Engineer: The target is acylphosphatase from Hyphomicrobiales: MSTPRPVSVRLVFRGRDLGAGFAAFAAERLARYALDGRVVATGPSEVAVEAAGHPALVDMLEVGCSIGPLDAVVLDVERRDGPA

The starting antibody Fv, numbered sequentially along each chain, is: VH: EVQLVESGGGLVQPGGSLRLSCAASGFDLYYAWIHWVRQAPGKGLEWVASIRSVLGDISYADSVKGRFTISADTSKNTAYLQMNSLRAEDTAVYYCARSVMGYFDYWGQGTLVTVSS VL: DIQMTQSPSSLSASVGDRVTITCRASQSIDYNLAWYQQKPGKAPKLLIYSADLLESGVPSRFSGSRSGTDFTLTISSLQPEDFATYYCQQNYEDPPTFGQGTKVEIK

Computed backbone of the complex, before any changes:
């Protein structure tokens, strides 16, 4: 059974009360899904994440972080696909 | 405060063996890509080996296959390079490096391996 | 394996000059290219990733660009601390491979 080709993305989450708590949430999800990636920018209204791996797990990362932890409000997500 | 510290370099005769260590701190090595990259005196950079423990990924450069073994002890947050059947052309500074998405974002200070009679 | 060819092998420039270093890939690698700076006796330091993205903490005088299989590292105003050897590296396919290096000397 073949594995889908890995994808890479840059995700920018925008909203309120993001900060270090949201960054830690994103990092835990990267580890949970065994995605190769990192949080590349952290701010109270914007957090950027780079990730590569199985496309379904990359999609799960995007969705999970869009919901986010209870103390953060995510209002927008920008996704840019990178080279495979 | 990501840090990588190599140790175990030294002088060894051709045909000998040496084991390098890469102690990692500030991140969990289990999830990370860890590499050995070497640089012969006055020369450029050559990738040697890679490991990622979480998915069991290991790979080697053709020049070292069958002679070198990369491994990790995630309980000690440490990677290793066992080098056997050493040759003069293996003389280099050996760097331990982490990568994210194939880019080496953190490097250790390097450890010198000299293979000479 | 993908060969990465840098030019020039070395160059000399004055403080304040605009410096350009080129790296050519032997095949298409899309944007899968990084630039590193290495000072004597030190480990390489990541400057640019994904061909044109600046690594955190790297001065904004450094920039990268791509035209087909040709990649360029530019230092907009050379500083004394930029004396170093610069390497490109592709991550498009295994094994990762490096250019042979470009030594930048300050006059």
């Amino acid at each position: 059974m073949s594995t889908p080709r890995p994808v890479s993305v840059r995700l920018v989450f925008r909203g309120r009360d993001l900060g270090a708590g949201f960054a830690a949430f994103a990092a835990e999800r990267l580890a949970r899904y065994a995605l190769d990636g990192r949080v590349v920018a952290t701010g109270p209204s914007e957090v950027a994440v780079e990730a590569a791996g199985h496309p379904a797990l990359v999609d799960m990362l995007e969705v999970g972080c869009s919901i986010g932890p209870l103390d953060a409000v995510v209002l927008d997500v920008e996704r840019r696909d990178g080279p495979a | 405060e990501v840090q990588l510290v190599e140790s175990g370099g030294g002088l060894v005769q051709p045909g000998g063996s040496l084991r390098l260590s890469c102690a990692a701190s500030g991140f969990d090595l289990y999830y990370a890509w860890i590499h050995w990259v070497r640089q012969a005196p006055g020369k450029g950079l050559e990738w040697v080996a890679s490991i990622r423990s979480v998915l069991g990924d290991i790979s080697y450069a053709d020049s070292v296959k069958g002679r070198f073994t990369i491994s990790a002890d995630t309980s000690k947050n440490t990677a290793y390079l066992q080098m056997n059947s050493l040759r003069a052309e293996d003389t280099a500074v050996y760097y331990c490096a982490r990568s994210v998405m194939g880019y080496f974002d953190y490097w250790g200070q390097g450890t010198l391996v000299t293979v000479s009679s | 394996d993908i060969q990465m060819t840098q030019s020039p092998s070395s160059l000399s420039a004055s403080v304040g000059d605009r410096v350009t270093i080129t790296c050519r890939a032997s095949q298409s690698i899309d944007y899968n290219l990084a630039w590193y700076q290495q000072k004597p006796g030190k480990a390489p330091k990541l400057l640019i990733y994904s061909a044109d993205l600046l690594e955190s903490g790297v001065p904004s005088r450094f920039s990268g660009s791509r035209s087909g299989t040709d990649f360029t590292l530019t230092i907009s105003s050379l500083q004394p601390e930029d004396f170093a050897t610069y390497y490109c590296q592709q991550n498009y396919e295994d094994p990762p491979t490096f250019g042979q290096g470009t030594k930048v000397e300050i006059k």

Analyst: All structures and effects on binding here come from computation, not experiment.

Engineer: What does VH Met101Tyr + VH Gly102Met + VL Asn32Ser do?

Analyst: It is predicted to diminish binding sharply. In the starting template, VH Met101 in CDR-H3 lies against target Asp36, Gly37, Glu50, Ala51 and Ala52, and its backbone hydrogen-bonds to Asp36. The other two residues only graze the target. Larger side chains may crowd this patch, but no reliable pose emerges to show it.

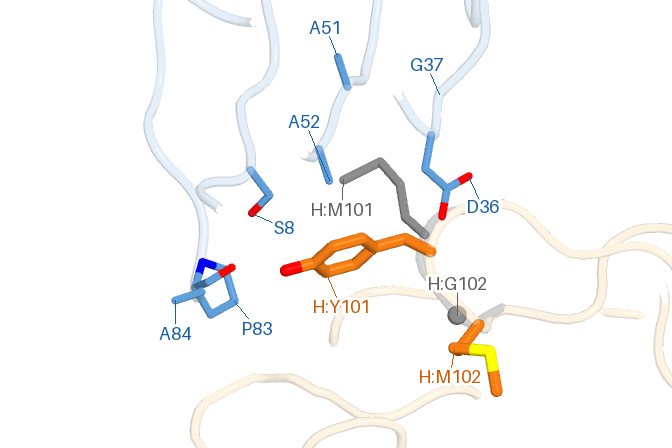
VH Met101Tyr + VH Gly102Met overlaid on the earlier pose near target Asp36, Gly37 and Ala51, with old side chains gray, new ones orange and target residues blue. Dashes in these pictures mark polar contacts in a single prediction; the discussion ignores those that don't recur across predictions.

Engineer: And VH Val54Ala + VH Met101Phe?

Analyst: This pair is predicted to be very damaging, and the binder's placement becomes uncertain. Alanine offers less surface where VH Val54 in CDR-H2 meets target Ala34. A rigid ring may also fit poorly at VH 101, though the effects cannot be separated.

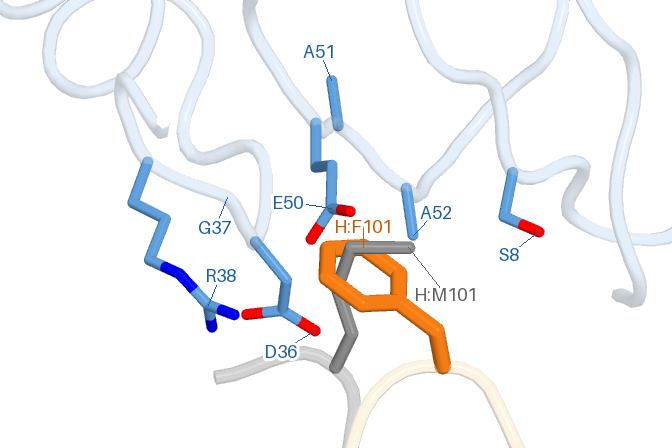
VH Met101Phe with target Asp36, Gly37, Glu50, Ala51 and Ala52.

Engineer: What about VH Val54Ala + VL Tyr49Phe?

Analyst: The design is predicted to be severely harmful and yields no dependable pose. Framework residue VL Tyr49 hydrogen-bonds to target Arg10 and Glu50 through a hydroxyl that phenylalanine lacks. That loss may matter, but so may the shortened VH 54.

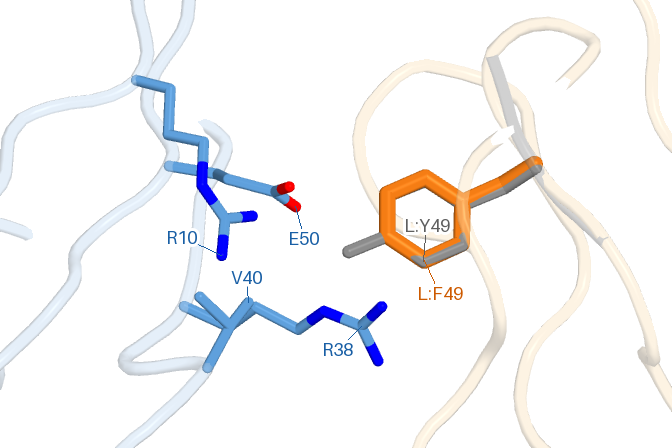
VL Tyr49Phe overlaid on the earlier pose beside target Arg10 and Glu50.

Engineer: How does VH Tyr103Arg + VL Tyr49Arg fare?

Analyst: It is predicted to boost binding and becomes the template. VH Tyr103 in CDR-H3 has no consistent contact, whereas arginine there forms a salt bridge with target Glu50. VL Arg49 trades the tyrosine's hydrogen bonds for its own bridge to Glu50 and rests against target Val40. These attractions seem to outweigh having both arginines near target Arg38, and VL Arg49 near Arg10.

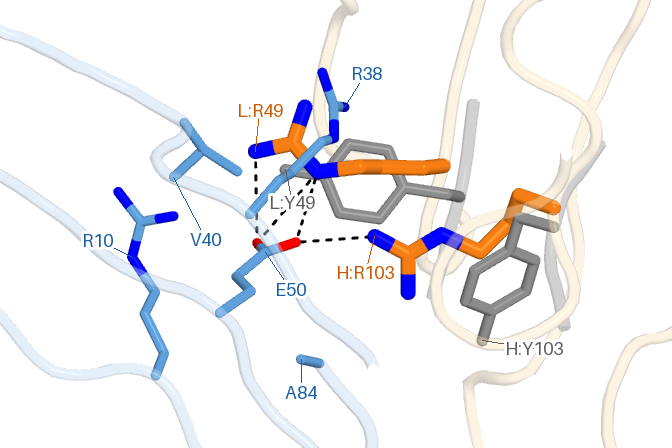
VL Tyr49Arg + VH Tyr103Arg among target Arg10, Arg38, Val40 and Glu50.

Engineer: What happens with VH Asp105Trp?

Analyst: That is predicted to be highly damaging, with no trustworthy pose. VH Asp105 in CDR-H3 only brushes target Arg38 in this template, although it forms a salt bridge in the starting design. Tryptophan may disturb the loop, or remove a charge that offsets the clustered arginines.

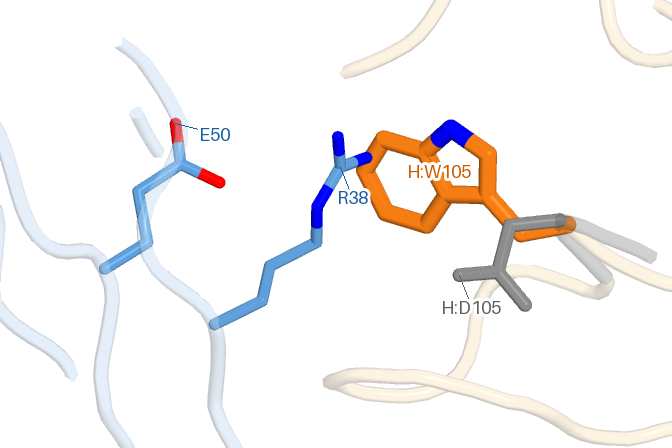
VH Asp105Trp near target Arg38 and Glu50.

Engineer: And VH Met101Ile + VL Tyr31Asp + VL Asn32Arg?

Analyst: Together they are predicted to be advantageous, and all are carried forward. VH Ile101 keeps methionine's contacts, while VL 31 in CDR-L1 has no stable partner before or after. VL Asn32 just skims target Pro83, but the longer arginine lies against it and hydrogen-bonds to its backbone and to target Ser8. That could explain the gain, though the substitution is not isolated.

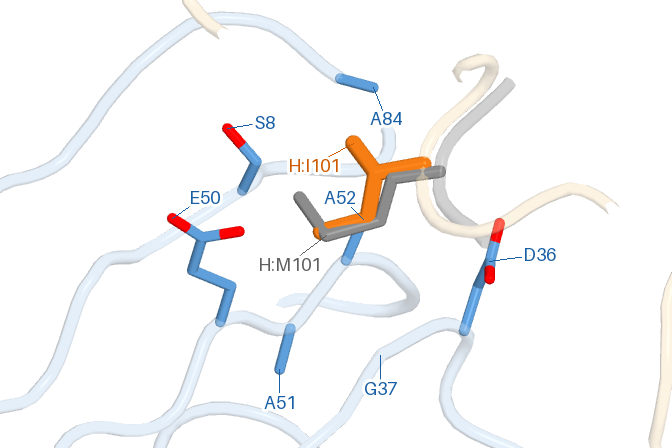
VH Met101Ile with target Asp36, Gly37, Glu50, Ala51 and Ala52.

Engineer: What comes of VL Glu55Tyr?

Analyst: Binding is predicted to diminish greatly. VL Glu55 in CDR-L2 forms a salt bridge with target Arg38, which neutral tyrosine cannot do. The new pose is unreliable, but the lost charge is a likely cause.

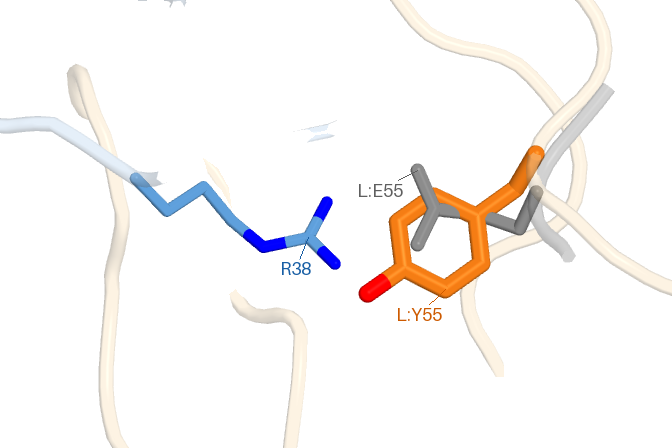
VL Glu55Tyr beside target Arg38.

Engineer: How about VH Arg52Tyr + VH Ile101Met + VL Arg32Thr?

Analyst: The combination is predicted to be very harmful, leaving no credible pose. It removes VH Arg52 in CDR-H2, which hydrogen-bonds to the backbone of target Ala34 and Leu35, and VL Arg32, which reaches Ser8 and Pro83. Methionine already fits at VH 101 in earlier templates, so the lost arginines are likelier causes.

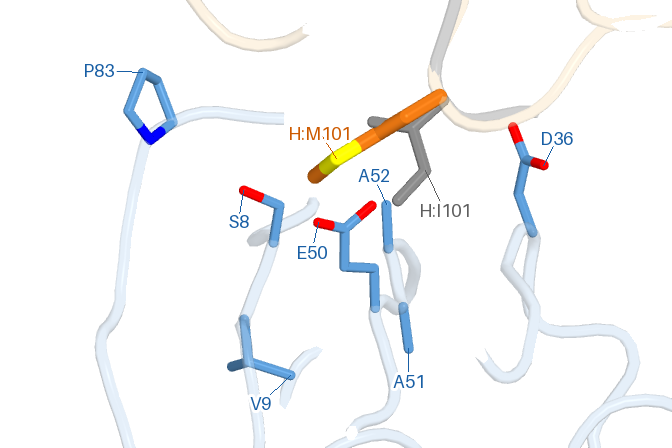
VH Ile101Met overlaid on the earlier pose near target Asp36, Glu50, Ala51 and Ala52.

Engineer: What does VH Arg52Asp do?

Analyst: It too is predicted to be strongly damaging. Aspartate cannot donate hydrogen bonds to the backbone carbonyls of target Ala34 and Leu35. The binder adopts a different pose, with VH Asp52 forming a salt bridge to target Arg80, suggesting that the arginine helps set the original orientation.

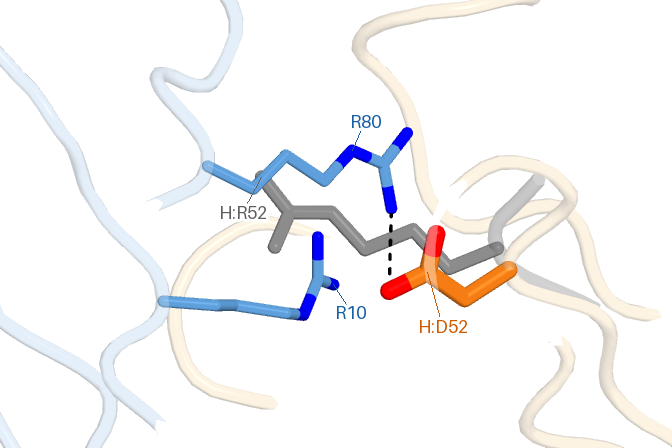
VH Arg52Asp with target Arg10 and Arg80, the old binder overlaid on the new pose.

Engineer: And the reversal VH Arg103Tyr?

Analyst: Going back is predicted to diminish binding. Tyrosine loses the salt bridge to target Glu50 and finds no lasting replacement, and VL Arg32 no longer nestles against target Pro83. This single substitution suggests that VH Arg103 contributes despite the nearby target Arg38.

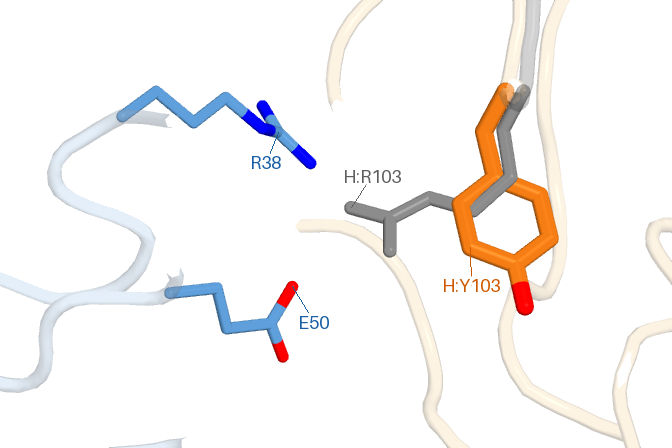
VH Arg103Tyr near target Arg38 and Glu50.

Engineer: What is the effect of VL Ser50Phe?

Analyst: This substitution is predicted to be helpful and joins the template. Serine at this CDR-L2 position makes no persistent contact, while the ring lies against target Arg10 and Glu50, whose long side chains offer surface to cover. VL Asp31 also gains a salt bridge to Arg10, so some benefit may be indirect.

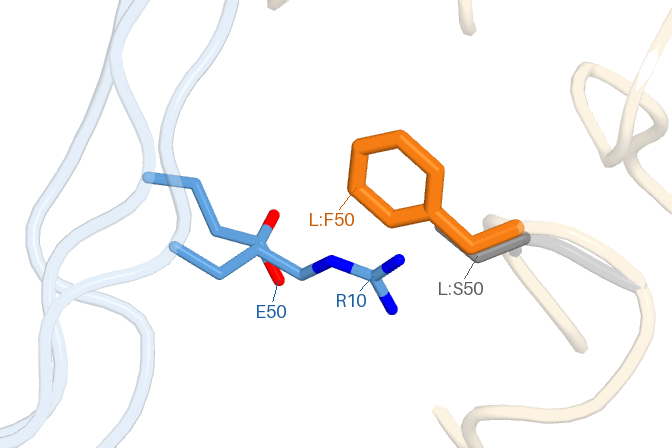
VL Ser50Phe against target Arg10 and Glu50.

Engineer: And VL Asp30Glu?

Analyst: Lengthening this CDR-L1 side chain is predicted to be harmful. Both acids touch target Pro83, so the contacts do not explain the decline.

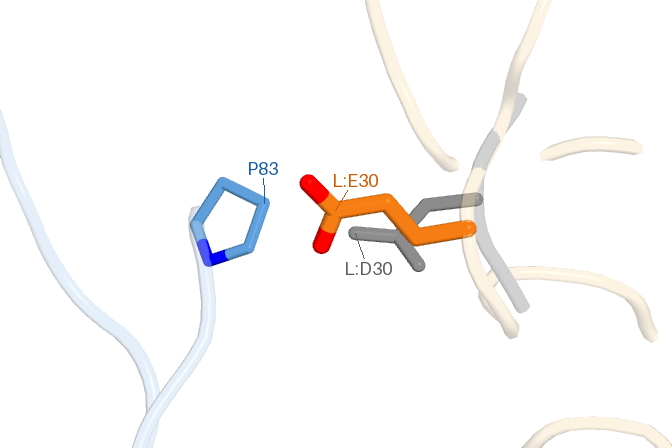
VL Asp30Glu beside target Pro83.

Engineer: What about VH Tyr31Trp + VL Asp30Ile?

Analyst: They are predicted to diminish binding substantially. VH 31 in CDR-H1 still meets target Ala31, and VL 30 still meets target Pro83. VL Arg32 loses its close fit against Pro83, which may contribute, but the size of the drop is largely unexplained.

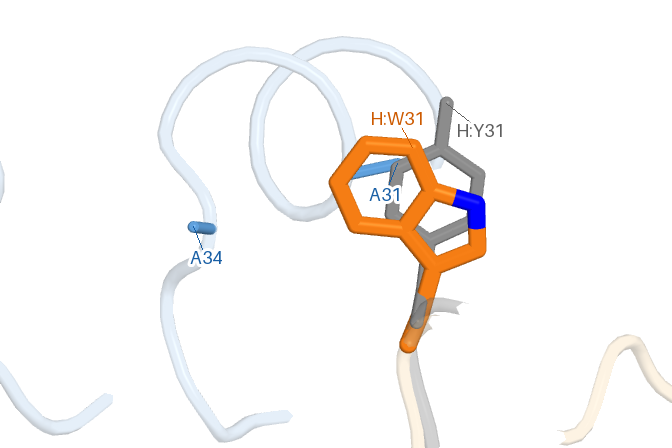
VH Tyr31Trp near target Ala31 and Ala34.

Engineer: How does VH Val100Asp turn out?

Analyst: It is predicted to be extremely damaging. Like valine, the aspartate in CDR-H3 lies against target Gly37 and Arg38, and it adds a salt bridge to Arg38. However, it sits near target Asp36 and Glu50, where repulsion probably outweighs that gain. VL Asp31 and VL Phe50 also lose contact with target Arg10.

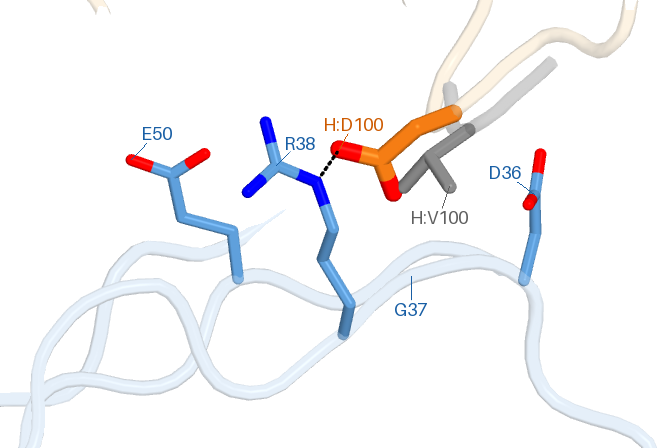
VH Val100Asp among target Asp36, Gly37, Arg38 and Glu50.

Engineer: And VH Arg98Gln + VH Arg103Lys + VL Arg49Lys?

Analyst: This set is predicted to diminish binding. Both lysines keep salt bridges to target Glu50, but VL Lys49 misses target Val40, and VH 98 in CDR-H3 loses its faint contact with target Arg38. Other contacts shift too, including loss of the bridge from VL Asp31 to target Arg10. Arginine's broader tip may matter, though no substitution is isolated.

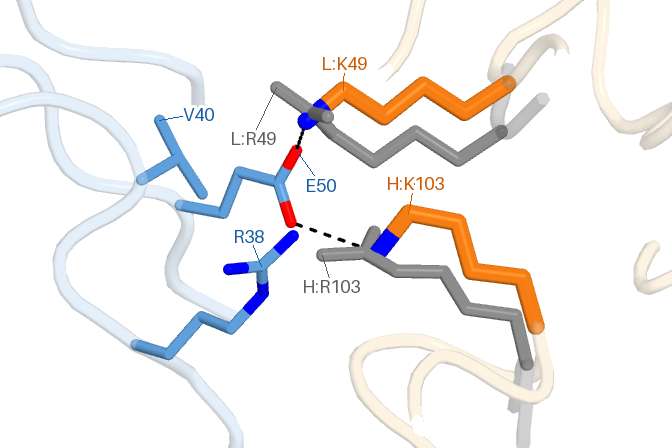
VL Arg49Lys + VH Arg103Lys with target Arg38, Val40 and Glu50.

Engineer: Which design is best overall?

Analyst: The template carrying VH Met101Ile + VH Tyr103Arg + VL Tyr31Asp + VL Asn32Arg + VL Tyr49Arg + VL Ser50Phe is predicted to bind far better than the start, with a confidently modelled interface.

Its sequence is: VH: EVQLVESGGGLVQPGGSLRLSCAASGFDLYYAWIHWVRQAPGKGLEWVASIRSVLGDISYADSVKGRFTISADTSKNTAYLQMNSLRAEDTAVYYCARSVIGRFDYWGQGTLVTVSS VL: DIQMTQSPSSLSASVGDRVTITCRASQSIDDRLAWYQQKPGKAPKLLIRFADLLESGVPSRFSGSRSGTDFTLTISSLQPEDFATYYCQQNYEDPPTFGQGTKVEIK

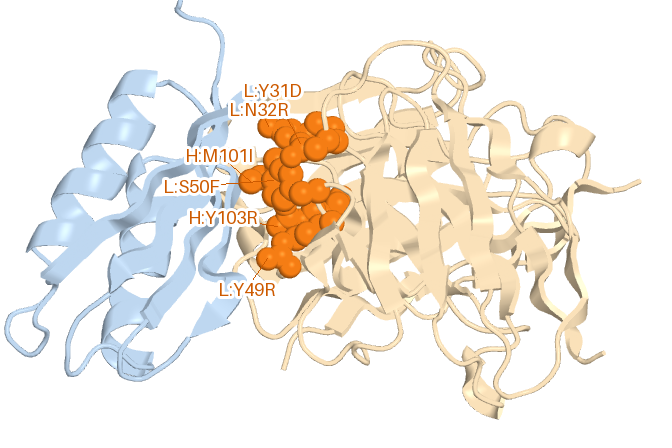
The final complex, with the target pale blue, the binder pale orange and side chains that differ from the start as orange spheres.

Engineer: What does this target want from a binder?

Analyst: The predictions favor matching its interleaved charges: arginines at VH 103 and VL 49 for target Glu50, acids at VL 55 and VH 105 for Arg38, and VL Asp31 for Arg10. They also favor long hydrogen-bond donors, with VH Arg52 reaching the target backbone at Ala34 and Leu35, and VL Arg32 reaching Ser8 and Pro83. Nonpolar contact comes from VL Phe50 over target Arg10 and Glu50, and from aliphatic residues at VH 100 and 101 around Gly37.

They disfavor acids at VH 52 or VH 100, aromatics replacing VL Glu55 or VH Asp105, and glutamate at VL 30. Rings at VH 101, alanine at VH 54 and lysines facing target Glu50 also look unfavorable, though they appear only alongside other substitutions.